# Fitting a minibinder to an acidic, aromatic enzyme surface

A surface that mixes carboxylates with aromatic rings poses a double problem: a binder must cover the rings with nonpolar atoms while leaving the charges either solvated or paired. The site considered here, on a mycothiol-dependent enzyme of the maleylpyruvate isomerase family from Actinomycetes, presented such a mixture.

Target sequence: MSLSVDDCTSAIARYSTALGDAARGNLDARVEHCPEWSVADLVHHVTDVHWFWRTIAAETLDAPPEDDSHPPRAEDDRLVNVFEAGAREIVDVLAGADQSAACWTWYPSQQDVAFITRHQVQEAMVHAWDAANAAGRPLDLEPRLAADSIDEFLTTSLAEEDDARSGDFPPFEATICLRATDTGDAWTLTDGGVPGSLVMIRGGTEGVPTLTAPAGDLLLWIYQRRDAVPGDVPADVVDRFRRLSGTD

Starting binder, 68 residues: MSEEEKEELEEEFEELEEEFKELIEMLKSKDKESIKRIIRRARRVMRELEKFPPEQQERVMPLLPIIF

A model of the two together, with the target as the first chain:
Amino acid sequence: MSLSVDDCTSAIARYSTALGDAARGNLDARVEHCPEWSVADLVHHVTDVHWFWRTIAAETLDAPPEDDSHPPRAEDDRLVNVFEAGAREIVDVLAGADQSAACWTWYPSQQDVAFITRHQVQEAMVHAWDAANAAGRPLDLEPRLAADSIDEFLTTSLAEEDDARSGDFPPFEATICLRATDTGDAWTLTDGGVPGSLVMIRGGTEGVPTLTAPAGDLLLWIYQRRDAVPGDVPADVVDRFRRLSGTD
Amino acid sequence: MSEEEKEELEEEFEELEEEFKELIEMLKSKDKESIKRIIRRARRVMRELEKFPPEQQERVMPLLPIIF
Repeated sequence: MSLSVDDCTSAIARYSTALGDAARGNLDARVEHCPEWSVADLVHHVTDVHWFWRTIAAETLDAPPEDDSHPPRAEDDRLVNVFEAGAREIVDVLAGADQSAACWTWYPSQQDVAFITRHQVQEAMVHAWDAANAAGRPLDLEPRLAADSIDEFLTTSLAEEDDARSGDFPPFEATICLRATDTGDAWTLTDGGVPGSLVMIRGGTEGVPTLTAPAGDLLLWIYQRRDAVPGDVPADVVDRFRRLSGTD
Repeated sequence: MSEEEKEELEEEFEELEEEFKELIEMLKSKDKESIKRIIRRARRVMRELEKFPPEQQERVMPLLPIIF
């Protein structure tokens, strides 16, 4: 992990503040990339996400919290205030936590608090961007934070050999690069050990089709907030990436 | 929208809702070999559920954090 715990918790606090600021007075607006959601729905969603992961981290749970323990959705006139309080609580819990403490996550290779701490950075950034976009003012995503969130996604979400054995995924049959122009980070994506699996190798590869953009734009592209970024990756290869990353 | 169309929409939602809840229950298992495949399937089902009206989506909203 390239980010410190302090980097992560500061990012979560910063982007949660940005989300609350963009949402206040704008709860009825549509969230462009979740079009059946109002901004109110987005605020409640992130409130629930913070409760969910905060509870796992604080109690070091070995399973998700029980379904019936979710806090109820606040009334609209308190919705942002409740969100802001929940954001402060998850920041405090993660900042004070033993990052190596074992707990449940959906990522089998990292079952500890550190997974939650890193994962919440992209959650805060992308949803703060959603709220800002709904208010008509796109939010800048800090390049180093965005690059780490790209790395996190490519670490946790690509189809593995077990996925490929189900027979549901096409072979990738390509090697491509993603390159963040502002941070200098790059990732190479290529076939895994079994057809239908995909692996990420940190670092760029010369002479292959490449998508090139600032880290924030690449992150938004990964999370489908942007349709395209500059580059020469063929459309059919992008489609296979989407299927093999679960972003189709 | 006709009454027949409303009934078809509700039936379609209920099938997806049941699949989603089954996948969520499977995620509570400690079988690490299946977790990523189940997450990927649950996310796909949720993307279909997001196409339905908000009042129907409310029935699955509490389950979203587990897959994100």

All structures and binding effects described here came from computational prediction rather than measurement. Each candidate carried one mutation of the current lead, initially the starting binder, and was compared with that lead.

## 1. L64I

Adding L64I to the binder was predicted to leave binding about the same. In binder helix 3, leucine lay against target H45, which the β-branched isoleucine only grazed. A salt bridge from binder R44 to target D248 also disappeared, at no evident cost. Leucine was retained.

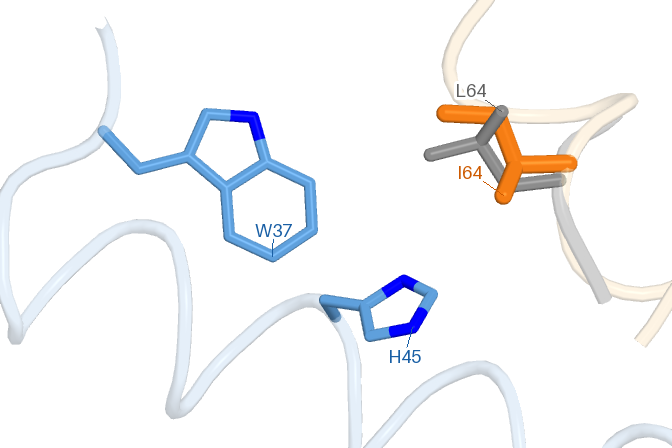
L64I beside target W37 and H45, with the old side chain gray, the new one orange and target residues blue. Here and below, any dashes link polar atoms that lie close in one sampled model; some don't hold up in repeat predictions, and the text doesn't count them.

## 2. R43I

Per the model, R43I probably lowered affinity. The helix 2 arginine had brushed target W106 and S157, whereas isoleucine brushed target G246. The penalty may have been indirect, since binder R47 lost its salt bridge to target D248 and binder F68 its backbone hydrogen bond to target W106. Arginine stayed.

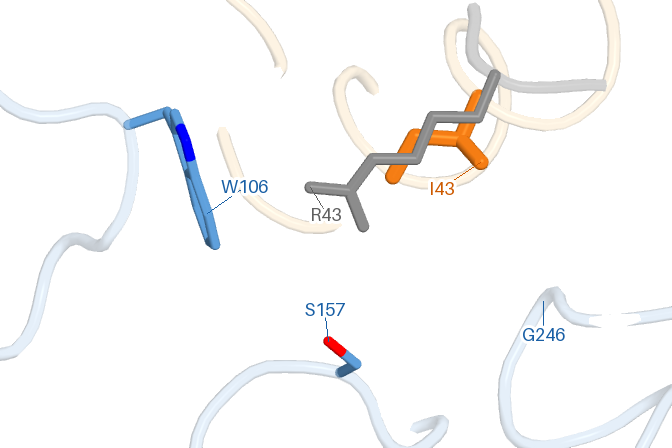
R43I with target W106, S157 and G246.

## 3. L64M

The L64M candidate was expected to bind about as well as the current lead, and was set aside. The flexible methionine gave up leucine's contact with target H45 and found no lasting replacement. Meanwhile, binder E50 replaced binder M61 against target W37.

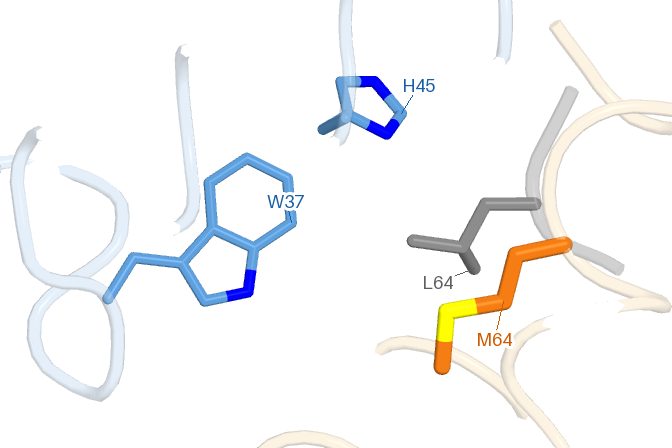
L64M with target W37 and H45.

## 4. F68Q

Introducing F68Q tightened predicted binding, and this candidate became the current lead. The binder's C-terminal residue kept its backbone hydrogen bonds to target W106 and H119, while glutamine added packing against target H45 and V49. A narrower, polar side chain may have fitted this partly polar recess more readily than a rigid ring.

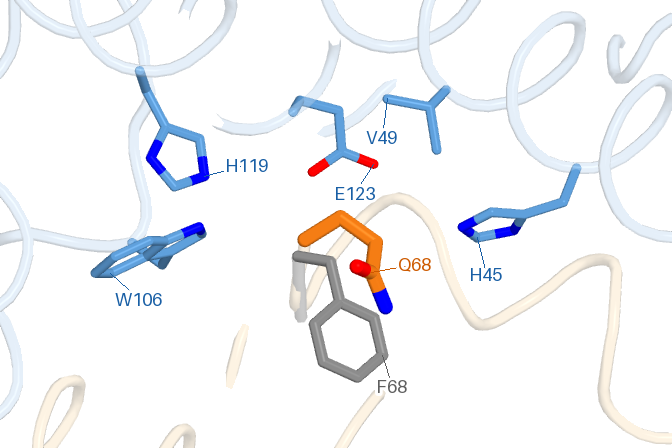
F68Q with target H45, V49, W106, H119 and E123.

## 5. R44Q

According to the model, R44Q probably raised affinity, and it was carried forward. In helix 2, arginine had paired with target D248 but also sat near the positive target R243. Neutral glutamine made only glancing contact with D248. Relief from repulsion plausibly outweighed the lost salt bridge.

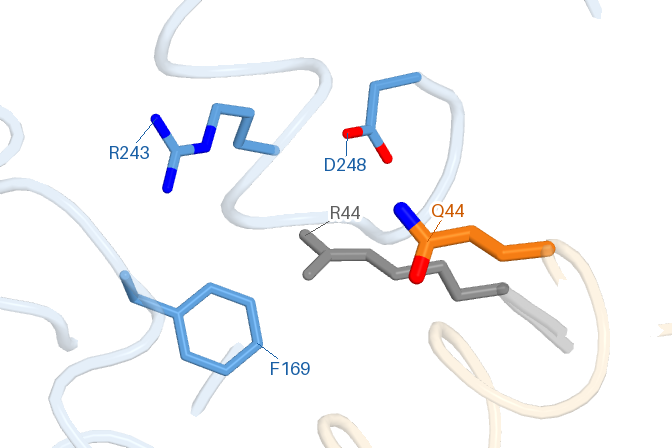
R44Q with target F169, R243 and D248.

## 6. F52L

The F52L candidate was predicted to bind far less tightly than the current lead, and was dropped. Binder F52, in the loop before helix 3, had no persistent target contact. Leucine grazed target E36, and binder K32 gained contact with target P108. These changes did not explain the loss; perhaps the ring supported the binder's own fold.

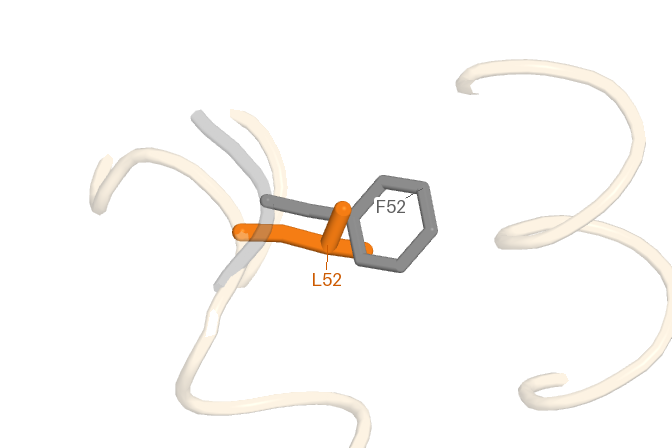
F52L, with no target residue near enough to draw.

## 7. S34G

Adding S34G made little difference to computed binding, so serine remained. In helix 2, it had formed backbone-mediated hydrogen bonds with target D162, whereas glycine made no regular contact. Those bonds apparently contributed little, as is common where water competes for them.

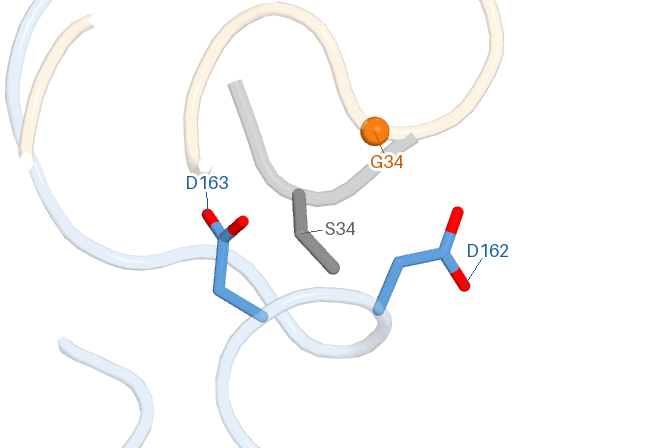
S34G with target D162 and D163.

## 8. P62G

In the model, P62G probably reduced affinity sharply. Glycine preserved the backbone hydrogen bond to target H70 but lost proline's packing against it. Other contacts shifted, and the salt bridge from binder K28 to target D67 broke. Proline, which was kept, may have supplied both nonpolar surface and a restraint on the shape of helix 3.

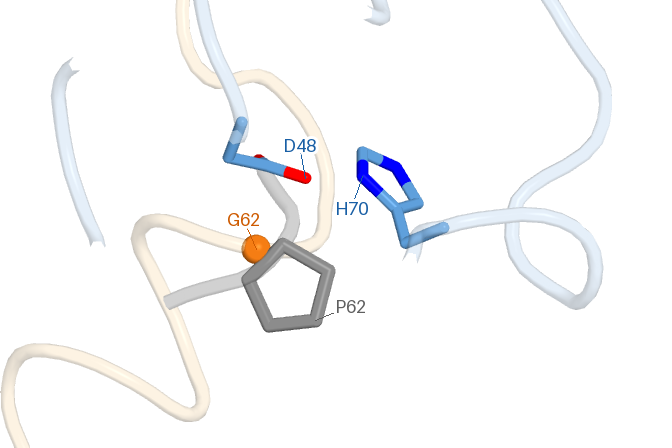
P62G with target D48 and H70.

## 9. K28M

The K28M candidate was expected to bind much more weakly than the current lead, and was rejected. Methionine preserved the helix 1 lysine's contact with target P64 but could not replace its salt bridge to target D67. The charge therefore seemed important, and a new hydrogen bond from binder Q44 to target D248 did not compensate.

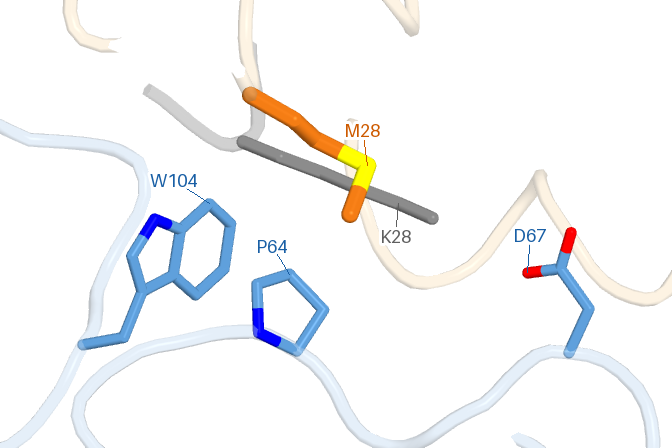
K28M with target P64, D67 and W104.

## 10. P65F

Placing P65F in the binder made predicted binding far weaker. This helix 3 proline nestled among target D48, V49, F52 and H70. Phenylalanine kept those partners and reached target W51, but binder L64 lost contact with target W37 and H45. The larger ring may have displaced its neighbor, and it was not adopted.

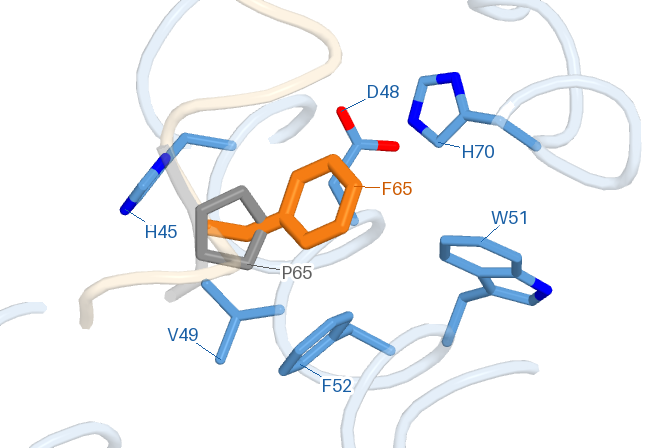
P65F with target H45, D48, V49, W51, F52 and H70.

## 11. S34R

Per the model, S34R probably left affinity about unchanged. Arginine exchanged serine's hydrogen bonds with target D162 for simple packing against that residue. Despite the opposite charges, no salt bridge appeared, and the current lead stood.

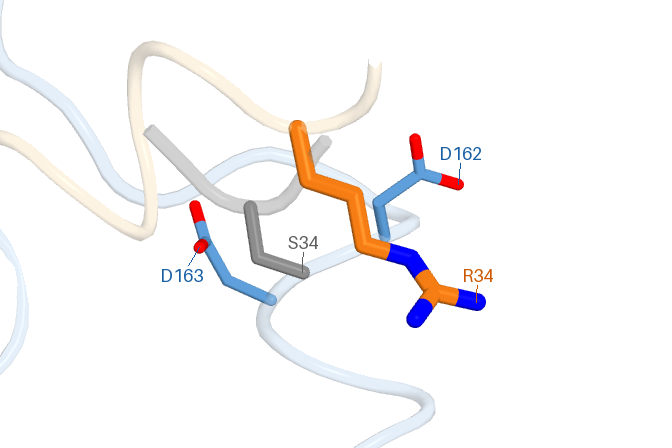
S34R with target D162 and D163.

## 12. P65I

The P65I candidate was predicted to bind far less tightly than the current lead. Isoleucine still met target D48, V49 and F52 but lost H70, and binder L64 again left target H45. With two different hydrophobic replacements faring badly, proline's compact ring and backbone geometry seemed to matter, and it stayed.

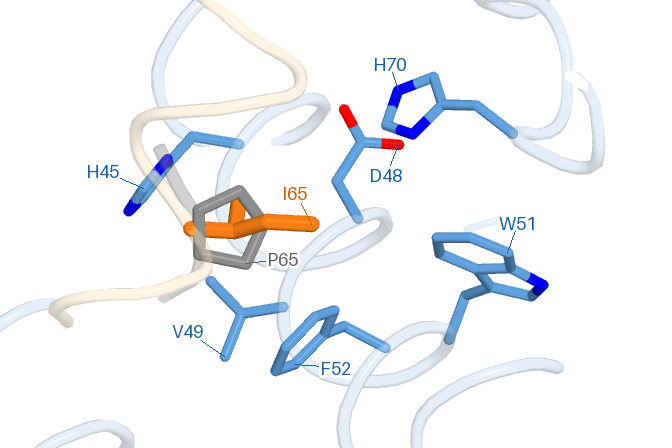
P65I with target H45, D48, V49, W51, F52 and H70.

## 13. I35F

Adding I35F weakened modelled binding. In helix 2, isoleucine touched target P108 and hydrogen-bonded through its backbone to target D163. Phenylalanine lost that bond while contacting target W106 and P108, and nearby binder residues gained contacts too. The added packing may have come with a less favorable helix position, so far as the contacts could explain it. Isoleucine remained.

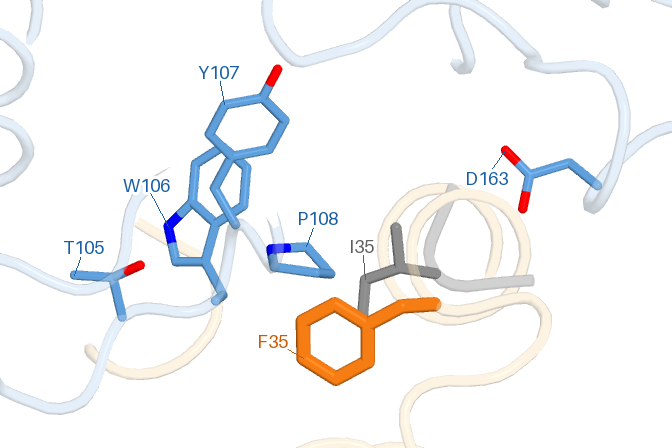
I35F with target T105, W106, Y107, P108 and D163.

## 14. Q68S

By the model's estimate, Q68S probably had little effect on affinity. In this comparison, glutamine touched target H45 and bonded through its backbone to target H119. Serine touched target V49, with backbone bonds to both W106 and H119. Either polar residue seemed to suit the terminus, and glutamine was kept.

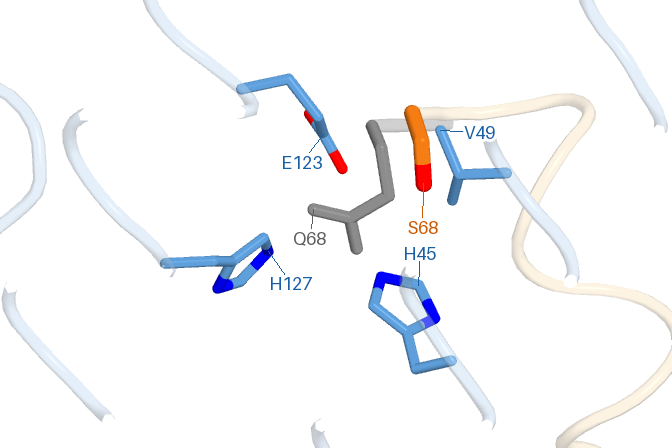
Q68S with target H45, V49, E123 and H127.

## 15. R41E

The R41E candidate was expected to bind less tightly than the current lead, and was discarded. Neither residue at this helix 2 position held a target contact, so direct interactions offered no explanation. Reversing the charge may have weakened longer-range attraction to the acidic target.

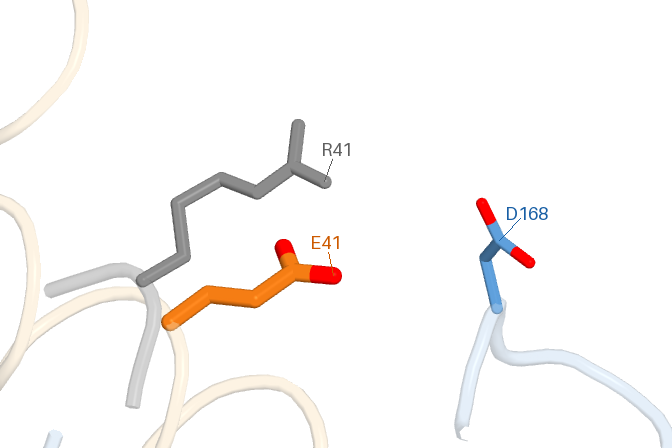
R41E with target D168.

## 16. P54I

Introducing P54I strengthened predicted binding, and this candidate became the current lead. Early in helix 3, proline had lacked a consistent target partner in the preceding lead, whereas isoleucine rested against target D41. Its greater reach probably added van der Waals contact, since it could not pair with the charge.

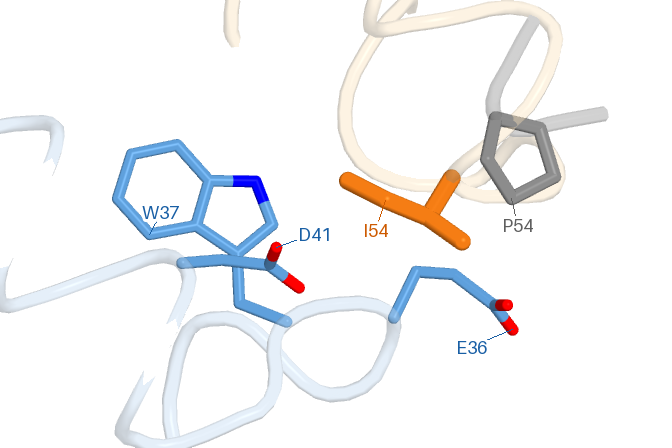
P54I with target E36, W37 and D41.

## 17. S34G

Modelled in the new background, S34G again probably left affinity much the same. This time neither serine nor glycine engaged the target, supporting the inference that the earlier bonds to target D162 were dispensable. Serine stayed.

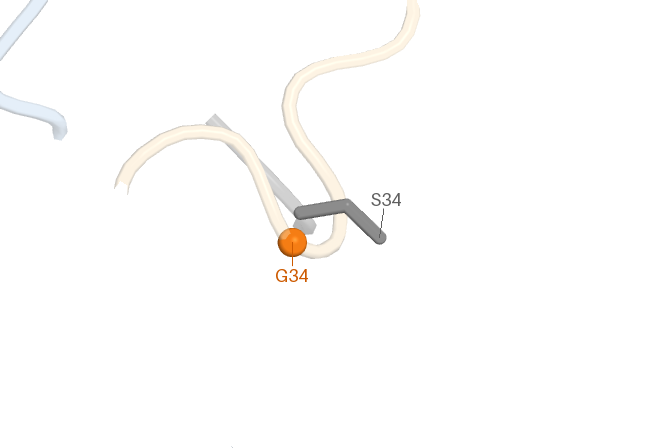
S34G, with no target residue close enough to show.

## 18. K36I

The K36I candidate was predicted to bind about as well as the current lead, and was not adopted. The helix 2 lysine had formed a salt bridge with target E160 and hydrogen bonds to the backbone of target T156 and L158. Isoleucine lost these, kept contact with target P108 and added Y107, while binder R37 engaged target D163. The gains may have balanced the losses.

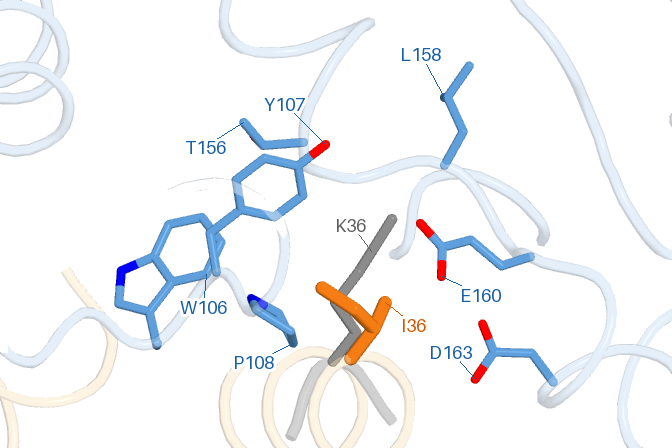
K36I with target W106, Y107, P108, T156, L158, E160 and D163.

## The resulting design and its interface

The best design combined F68Q, R44Q and P54I. It was predicted to bind far better than the starting binder, with a confidently modelled interface.

Final sequence: MSEEEKEELEEEFEELEEEFKELIEMLKSKDKESIKRIIRRARQVMRELEKFPIEQQERVMPLLPIIQ

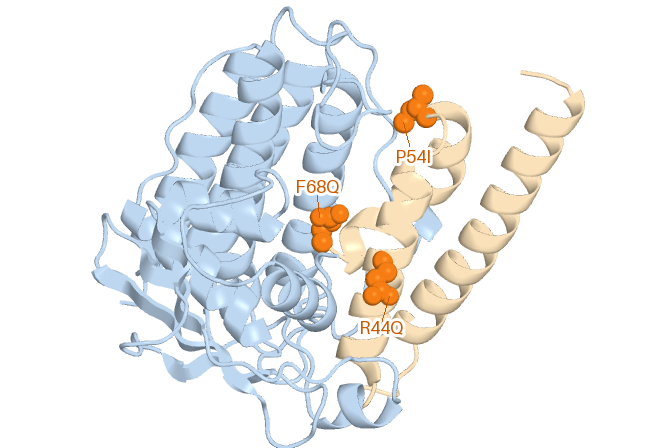
The final complex, with the target pale blue, the binder pale orange and the F68Q, R44Q and P54I side chains as orange spheres.

Along binder helix 3, the predictions favored closely fitted nonpolar residues: isoleucine at 54 against target D41, proline at 62 against target H70, and proline at 65 among target D48, V49, F52 and H70. At position 68, they preferred glutamine or serine to phenylalanine, with the backbone bonded to target W106 and H119.

Elsewhere on the binder, they favored lysine at 28 opposite target D67 and arginines at 41 and 43, but neutral glutamine at 44 near target R243. Binder I35 and I39 covered target W106, while binder R40 and R47 paired with target carboxylates, although of these four only I35 was varied. Binder positions 34, 36 and 64 tolerated the replacements tried.

The predictions argued against replacing binder P62 or P65, enlarging I35 to phenylalanine, giving up the basic residues at 28, 41 or 43, and shrinking binder F52 to leucine, even though that ring made no steady contact with the target.